The target in this talk was a dynein light chain from octopus, a small subunit of the dynein motor complex. The binder was a nanobody, a single antibody domain that usually makes contact through three loops.

Target sequence: MAEPTEKKEAEQKAALPGYALVKYSDMVPEMKTETLELVIVACEKFVDNNELAARSIKEAMDKKFKGRWHVVVGEGFGFEITYELHKLLYLFFGGNLAILIWNM
Starting binder sequence: QVQLQESGGGLVQAGDSLRLSCTTSGSTFSSYLFGWFRQAPGEEREFGASIGITGRTYYADSVKGRFTISRDNAKNTVYLQMNSLKAEDTAVYYCAAQLAWASPGDERWAYWGQGTQVTVSS

The predicted pose of the binder on its target:
Amino acid sequence: MAEPTEKKEAEQKAALPGYALVKYSDMVPEMKTETLELVIVACEKFVDNNELAARSIKEAMDKKFKGRWHVVVGEGFGFEITYELHKLLYLFFGGNLAILIWNM
Amino acid sequence: QVQLQESGGGLVQAGDSLRLSCTTSGSTFSSYLFGWFRQAPGEEREFGASIGITGRTYYADSVKGRFTISRDNAKNTVYLQMNSLKAEDTAVYYCAAQLAWASPGDERWAYWGQGTQVTVSS
Repeated sequence: MAEPTEKKEAEQKAALPGYALVKYSDMVPEMKTETLELVIVACEKFVDNNELAARSIKEAMDKKFKGRWHVVVGEGFGFEITYELHKLLYLFFGGNLAILIWNM
Repeated sequence: QVQLQESGGGLVQAGDSLRLSCTTSGSTFSSYLFGWFRQAPGEEREFGASIGITGRTYYADSVKGRFTISRDNAKNTVYLQMNSLKAEDTAVYYCAAQLAWASPGDERWAYWGQGTQVTVSS
């Protein structure tokens, strides 16, 4: 049985390795799930190397979903882009690491 | 959406080992982070260990080096191997789950098992 997240702060503060907090996505559910899994894998593999994480994600996306995918990985950026409908994912991993993925 | 059931608790002597299991049903196991928490009588529930979808693990200082969390995606099961048990490890142990991604406002540890008692006699 699920309970509300209003439980004690100790449970809410439990140490947890990085998870993805999705800020926005219009991807269909299957694509979103597959993309999120490969993002988490890349970010855990390439800790402290945002360029390699981004390259890994782009290569996996280009292979799996075909097309021209673009990836930014970093901290403290804003963005404004034109993207193909249903091909955008914006998330934070582990707190401050932002990942932006789109097709165009 | 996910149901969790712990097993493997019991009474052991200090210095012994014990392995807890947490079986899941419902949603896709491979998309979830899992954690083991424990609660001694009269105390707040505390974090023990967690494991991510890639197998990366984290441990509270009080159990680091003695406890090992693992997951078997084929069996939809999470394990906690507890070695060198101490009287201070006596508690109800809970398995918890969280989807590896979330939207703002989502509950962190949304799913909990019923708990299994571990008692370590000195």

Both chains were numbered straight through from the first residue shown, not by an antibody scheme. Poses and binding effects alike were computed, not measured, and only experiments could confirm them.

The starting binder sat across two target helices, a neighbouring strand, and the loop from A15 to G18. In its first loop, S31 hydrogen-bonded to the target's E37 and L33 packed on Y19. In the second, I53, T54 and R56 lay along the helix carrying E37, I40, V41 and E44, while Y58 rested on P17. In the third, W101 filled a pocket formed by A20, T33, L36 and E37, and the backbones of A100 and A102 paired with the target strand at A20 and V22. Each variant below was compared with the parent, the best design up to that point.

## Variant 1: W101L and P104A

Both mutations fell in the third loop. W101 packed on the target's A20, T33, L36 and E37, and P104 packed on L21. Against the target, this variant was predicted to perform far worse than the parent, which stayed unchanged. The model gave no pose reliable enough for reading new contacts. Leucine is smaller than tryptophan and lacks its aromatic surface, so a poorly filled pocket may have contributed, though P104A changed too.

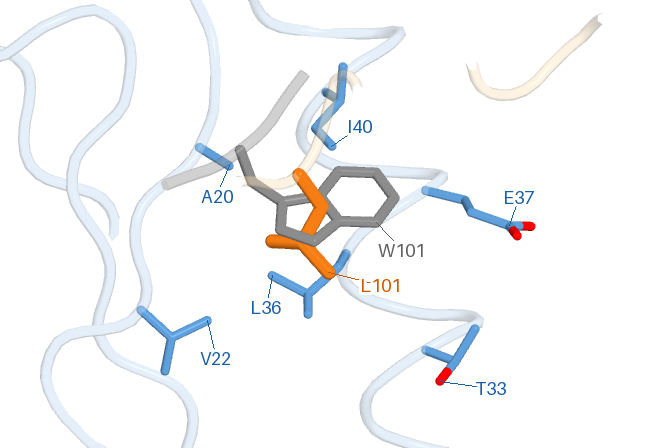
W101L close up, with the old side chain in gray, the new one in orange, and target residues A20, V22, T33, L36, E37 and I40 in blue. Dashes in these pictures mark polar contacts in a single prediction; the text counts only contacts that most of the models share.

## Variant 2: Q98F and E107W

Q98, in the third loop, only grazed the target's L16 and Y19, and E107 had no lasting contact. The predicted binding verdict was that it worsened, so the parent stood. F98 packed on K13, while W107 still found no partner. The binder also shifted, losing S31's bond to E37 and P104's packing on L21. Those losses may have outweighed the new contact at K13.

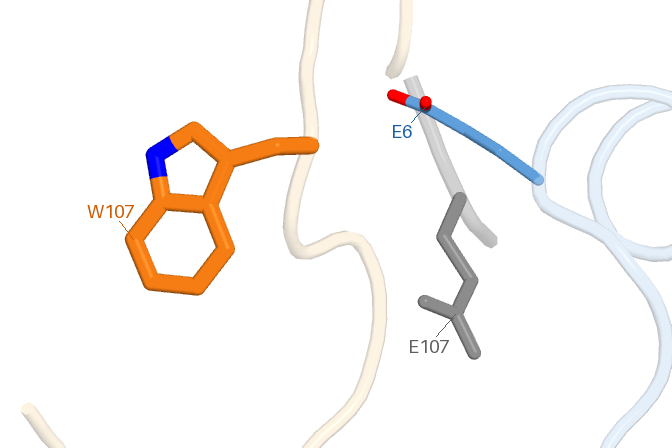
E107W close up, with the old binder laid onto the new pose and target residue E6 drawn.

## Variant 3: A102V and Y111N

A102 paired backbone to backbone with the target's A20 and V22, its small side chain adding little. Y111 had no steady contact. The variant was thought, on the model's estimate, to leave the binder just as able to bind, and the parent was kept. V102 held both backbone bonds and packed on Y19 and L21. Elsewhere, I53 let go of E37 and R56 let go of E44, which may have offset the gain.

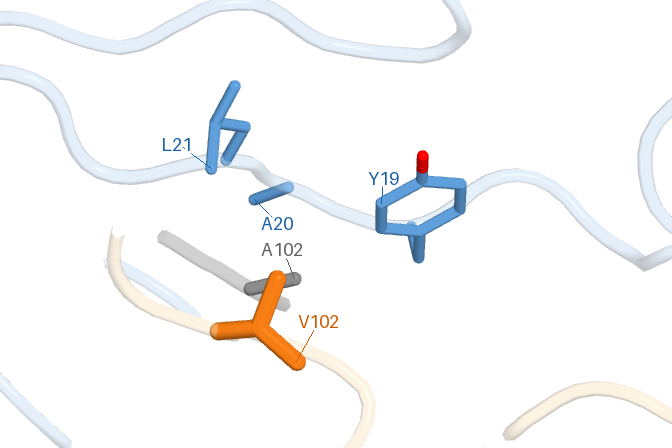
A102V close up, with target residues Y19, A20 and L21.

## Variant 4: L33Q and W101Y

L33, in the first loop, packed on the target's Y19, and W101 still filled its pocket. Predicted affinity toward the target was lost, and the parent did not change. Q33 gave up Y19 for a hydrogen bond to the backbone of G18. Y101 kept A20 and L36 and bonded to T33, but lost E37. Both changes traded greasy surface for polar contact, probably a poor exchange here.

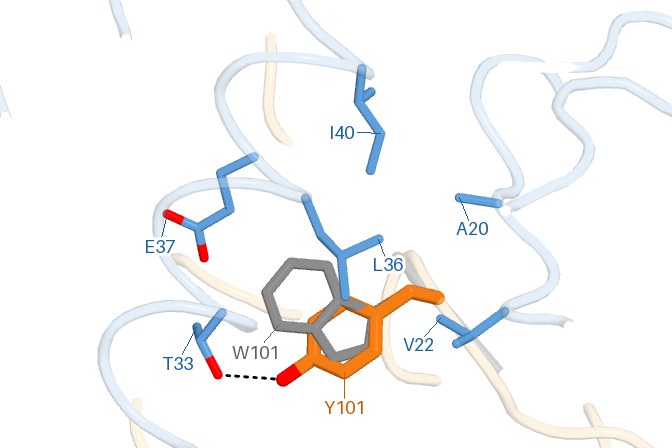
W101Y close up, with target residues A20, V22, T33, L36, E37 and I40.

## Variant 5: S31R and R108L

S31 made its hydrogen bond to the target's E37, and R108, in the third loop, packed on L16 and Y19. Set beside the parent, this variant came out better in the prediction, so both mutations were carried forward. R31 formed a salt bridge with E37 and also packed on T33, while L108 packed on K13 and Y19. Opposite charges at E37 offer a likely reason, though the share owed to L108 cannot be separated.

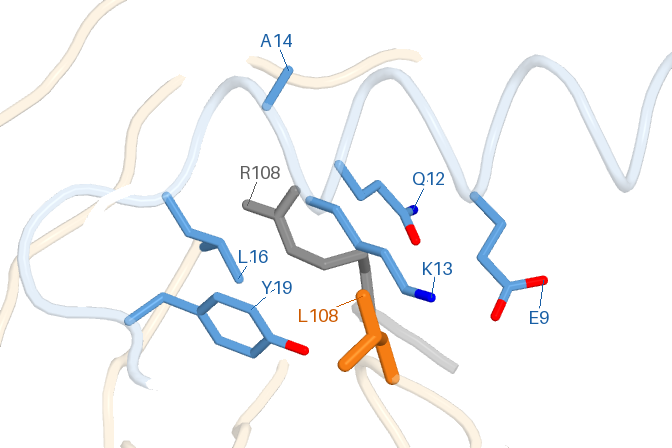
R108L close up, with target residues E9, Q12, K13, A14, L16 and Y19.

## Variant 6: W101Y and A102Y

In the new parent, W101 touched the target's I40 as well as A20, T33, L36 and E37. A102 packed on Y19 and kept its backbone bonds. Against the target, the variant was predicted to perform worse than the parent, which remained in place. Y101 lost E37 and I40 but bonded to T33. Y102 reached L16, Y19 and L21, yet the binder shifted, and L33 and L108 both came off Y19. The bulk added at 102 may have forced that movement.

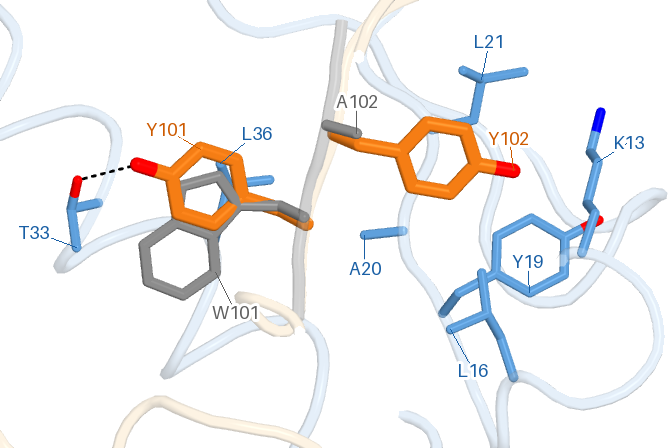
W101Y and A102Y close up, with target residues K13, L16, Y19, A20, L21, T33 and L36.

## Variant 7: I53Y and L108D

I53, in the second loop, packed on the target's I40, and L108 packed on K13 and Y19. The predicted verdict on binding was again that it worsened, and the parent held. Y53 spread over E37, I40 and V41, so that side gained contacts. D108 kept K13 but lost Y19. A charged side chain is a poor match for an aromatic ring, which may explain part of the drop.

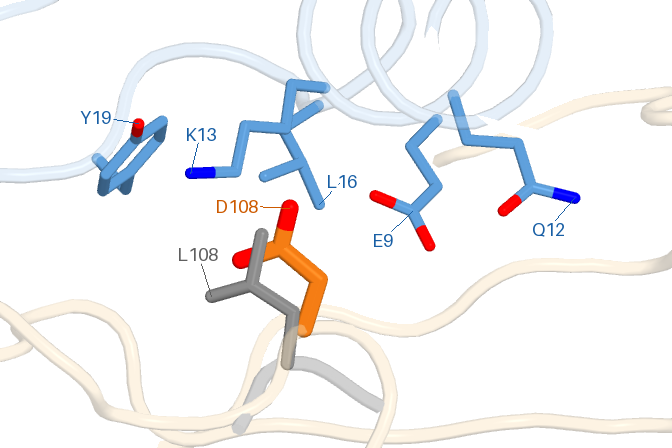
L108D close up, with target residues E9, Q12, K13, L16 and Y19.

## Variant 8: T54S and A102V

T54, in the second loop, packed on the target's V41 and E44 and hydrogen-bonded to E44. A102 packed on Y19 beside its two backbone bonds. The variant was thought to leave the binder better able to bind, by the model's estimate, and both mutations joined the parent. S54 kept its contacts and added a backbone bond to E44, as did I53. V102 packed on Y19 and L21. The closer fit around E44 may have helped, since A102V had made no clear difference when paired with Y111N.

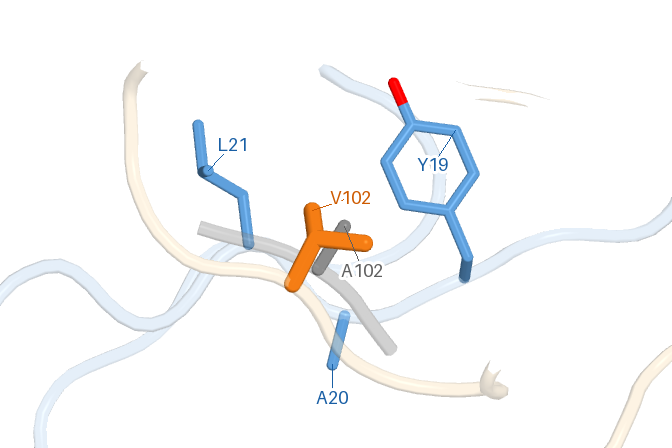
A102V close up, with target residues Y19, A20 and L21.

## Variant 9: I53V and W101Y

I53 now packed on the target's I40 and V41 and made a backbone bond to E44, while W101 still filled its pocket. Predicted affinity was lost, and the parent stayed as it was. V53 kept I40 and the backbone bond but dropped V41. Y101 lost T33 and E37. Both new side chains were smaller, so thinner packing is the likely reason.

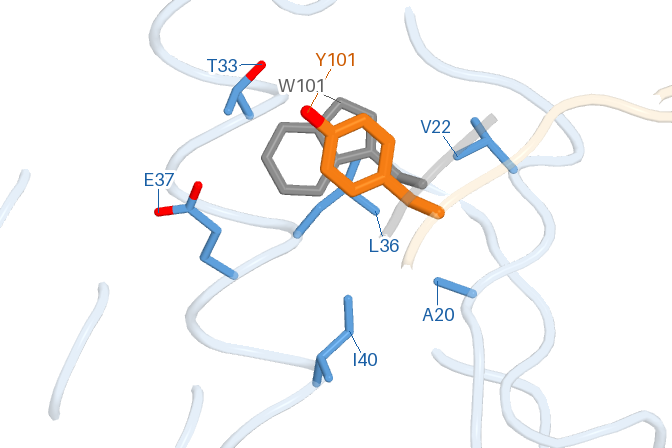
W101Y close up, with target residues A20, V22, T33, L36, E37 and I40.

## Variant 10: R56Y and Y58R

R56 packed on the target's E44 and V47, and Y58 lay over A15, L16 and P17, both from the second loop. Set beside the parent, the variant came out worse in the prediction, and neither mutation was kept. Y56 held only E44. R58 bonded to the backbone of L16 and packed on L16 and P17, but lost A15. The swap moved positive charge away from acidic E44, a plausible cost.

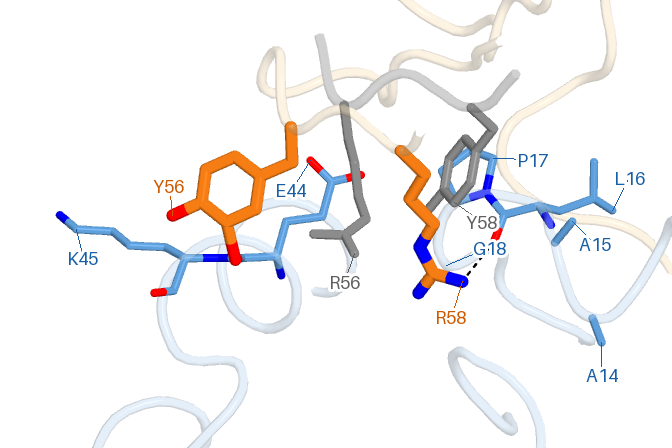
R56Y and Y58R close up, with target residues A14, A15, L16, P17, G18, E44 and K45.

## Variant 11: I53A and G55L

I53 held the target's I40 and V41 plus its backbone bond to E44, and G55 just brushed E44. Against the target, this variant was predicted to perform far worse than the parent, which was retained. The binder shifted, and neither A53 nor L55 made a steady contact. Alanine is probably too short to replace isoleucine here, though L55 may also have disturbed the loop.

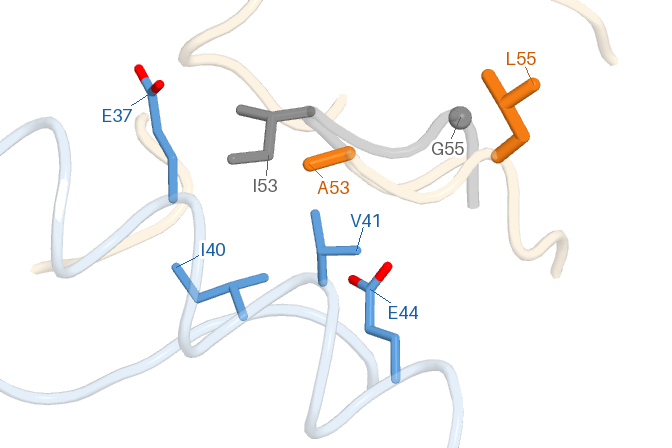
I53A and G55L close up, with target residues E37, I40, V41 and E44.

## Variant 12: G52F and P104Y

G52, in the second loop, skimmed the target's P17 and E44, and P104 packed on L21. The predicted binding verdict was a large worsening, and the parent was unchanged. F52 packed on L16, P17 and G18, but Y104 only grazed L21 and V22. The binder moved, and I53 lost V41 and its bond to E44. A bulky ring in place of glycine may have pushed the second loop off the helix.

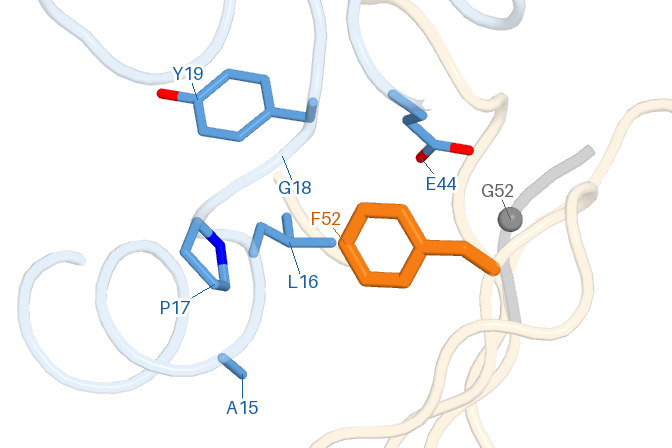
G52F close up, with target residues A15, L16, P17, G18, Y19 and E44.

## Variant 13: Q98H and W109E

Q98 grazed the target's Y19, and W109, also in the third loop, packed on L16. The variant was thought to leave the binder better able to bind, again as a modelled estimate, and both mutations entered the parent. H98 packed on L16 and Y19 and bonded to the backbone of L16. E109 touched nothing steadily. The binder shifted, bringing L33 and F37 onto L16 and F47 onto P17. Histidine's mix of ring and polar groups may suit this spot, but W109E was not tested apart.

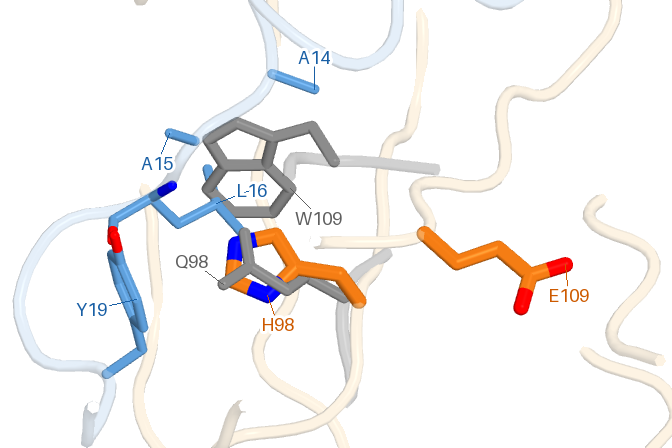
Q98H and W109E close up, with the old binder laid onto the new pose and target residues A14, A15, L16 and Y19.

## Variant 14: L33Y and R56H

L33 now packed on the target's L16 and Y19, and R56 on E44 and V47. Predicted affinity was lost by a wide margin, and the parent stayed. Y33 touched L16, G18, Y19, I40 and E44, with hydrogen bonds to E44 and the backbone of G18. H56 merely skimmed its old partners. The added contacts at 33 do not explain so large a drop, though the weaker hold at 56 may be part of it.

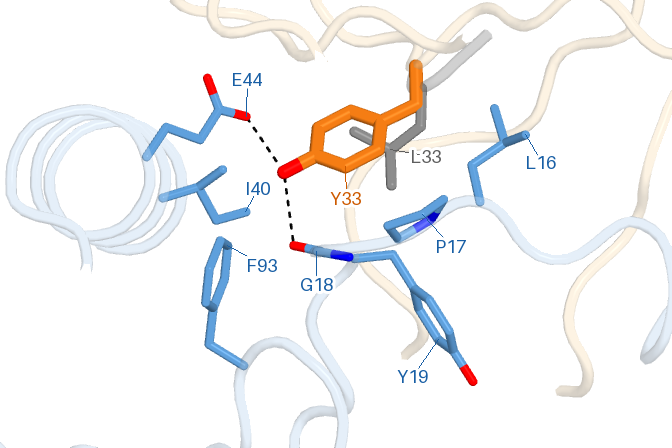
L33Y close up, with target residues L16, P17, G18, Y19, I40, E44 and F93.

## Variant 15: L33N and V102Y

L33 packed on the target's L16 and Y19, and V102 on Y19 and L21 beside its backbone bonds. Set beside the parent, the variant came out far worse in the prediction, so neither mutation was kept. N33 bonded to the backbone of G18 but lost its packing, while Y102 kept every contact V102 had made. R31 also lost its salt bridge with E37. Putting a polar side chain among greasy neighbours is one likely cost.

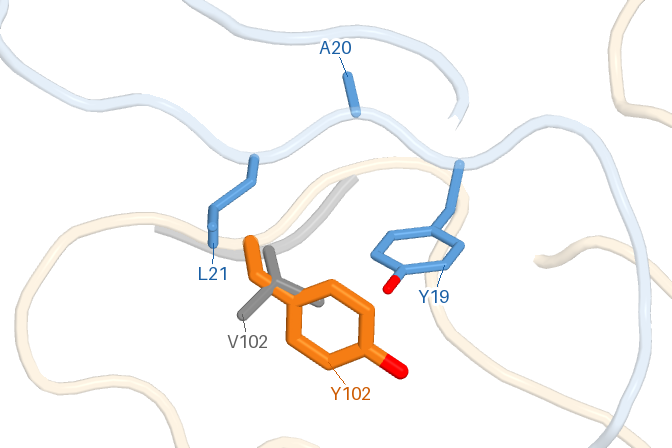
V102Y close up, with target residues Y19, A20 and L21.

## Variant 16: L33H and R56L

The same L33 and R56 contacts were at stake, to the target's L16 and Y19 and to E44 and V47. Against the target, the variant was predicted to perform far worse than the parent, which was kept. H33 packed on P17 and bonded to the backbone of G18. L56 kept E44 but lost V47. The binder shifted and R31 lost E37 altogether. Losing positive charge near E44 as well as the salt bridge at E37 may have hurt.

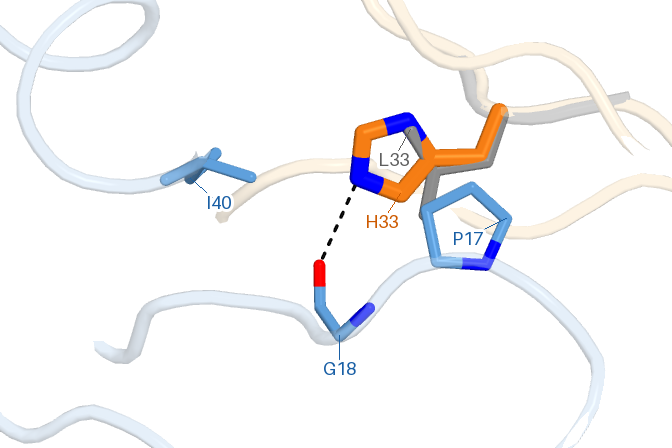
L33H close up, with the old binder laid onto the new pose and target residues P17, G18 and I40.

## Variant 17: S50M and A100P

S50, beside the second loop, brushed the target's L16 and P17, and A100 paired with the backbone of A20. The predicted verdict was a large worsening, with the parent unchanged. M50 packed on P17, and P100 kept the backbone bond while adding I40. Yet the binder shifted, and L33 and F37 lost L16 while R31 lost its packing on E37. The bulkier side chains may have disturbed a close fit.

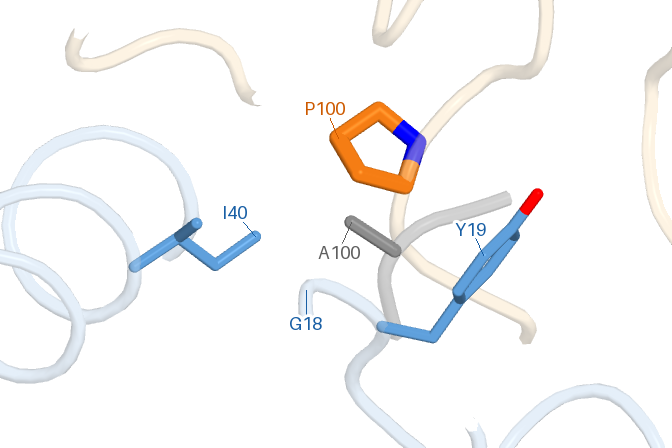
A100P close up, with target residues G18, Y19 and I40.

## Variant 18: H98W and V102Q

H98 packed on the target's L16 and Y19 and bonded to the backbone of L16, while V102 packed on Y19 and L21. The variant was thought to leave the binder far less able to bind, by the model's estimate, and the parent stood. W98 kept only L16. Q102 held its backbone bonds and L21 but lost Y19, and L33, F37 and F47 lost contacts too. Tryptophan is larger than histidine and, at 98, did not replace its hydrogen bond.

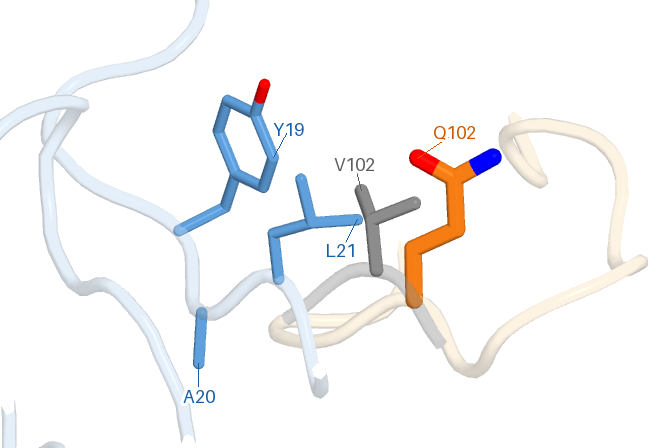
V102Q close up, with target residues Y19, A20 and L21.

## Variant 19: S54T and A110D

S54 packed on the target's V41 and E44, with hydrogen bonds to E44 from both side chain and backbone. A110, in the third loop, skimmed E11 and A14. Predicted affinity was lost, and the parent did not change. T54 kept every contact S54 had made. D110 came close to E6, and the shifted binder lost L108's packing on A15 and W112's on A14. Repulsion between two negative charges is a plausible reason.

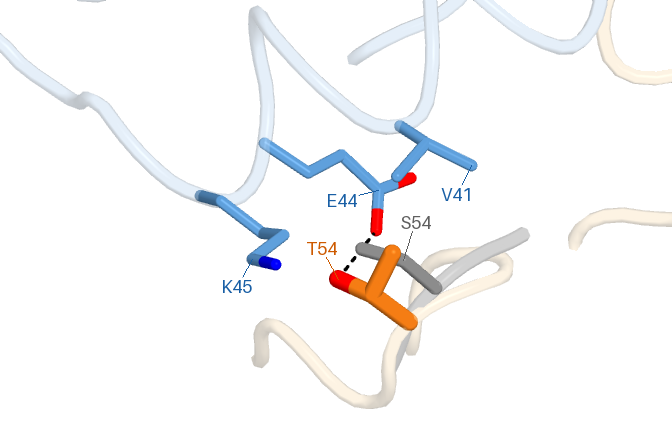
S54T close up, with target residues V41, E44 and K45.

## Where the design ended

The best design was the parent left by variant 13, which carries S31R, T54S, Q98H, A102V, R108L and W109E. It was predicted to bind far better than the starting binder.

Final binder sequence: QVQLQESGGGLVQAGDSLRLSCTTSGSTFSRYLFGWFRQAPGEEREFGASIGISGRTYYADSVKGRFTISRDNAKNTVYLQMNSLKAEDTAVYYCAAHLAWVSPGDELEAYWGQGTQVTVSS

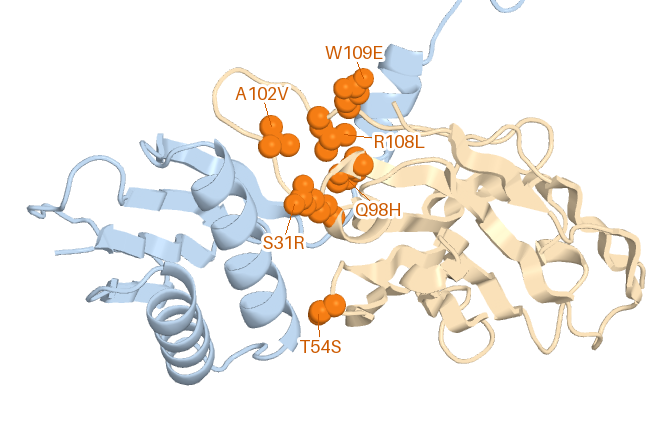
The whole final complex, with the target in pale blue, the binder in pale orange, and the side chains that differ from the start as orange spheres.

## What this target wants from a binder

The predictions favor a binder that meets the target's acidic helix with positive charge and its greasy strand and loop with well-fitted nonpolar side chains. At 31, arginine can pair with E37. At 56, arginine beside E44 is favored, since tyrosine, histidine and leucine all appeared in weaker variants, each with a second mutation.

Position 101 seems to want tryptophan. Tyrosine lost the contact with E37 in all three variants that tried it, and leucine fared no better, though never alone. Position 33 favors leucine against L16 and Y19, because glutamine, asparagine, histidine and even tyrosine all came with losses. Isoleucine at 53 is favored over valine, alanine or tyrosine for reaching I40 and V41.

At 102, a modest nonpolar side chain such as valine looks suitable above the backbone pairing with A20 and V22. Leucine at 108 suits Y19 better than aspartate appears to. Histidine at 98 did well where phenylalanine and tryptophan did not, with the usual doubt about their partners. Serine at 54 fits beside E44, but its edge over threonine remains unproven.

The predictions also advise against bulk at 50, 52, 55 and 100, against replacing P104 with alanine or tyrosine, and against new negative charge near E6. Those warnings come from paired mutations, so each deserves a test of its own.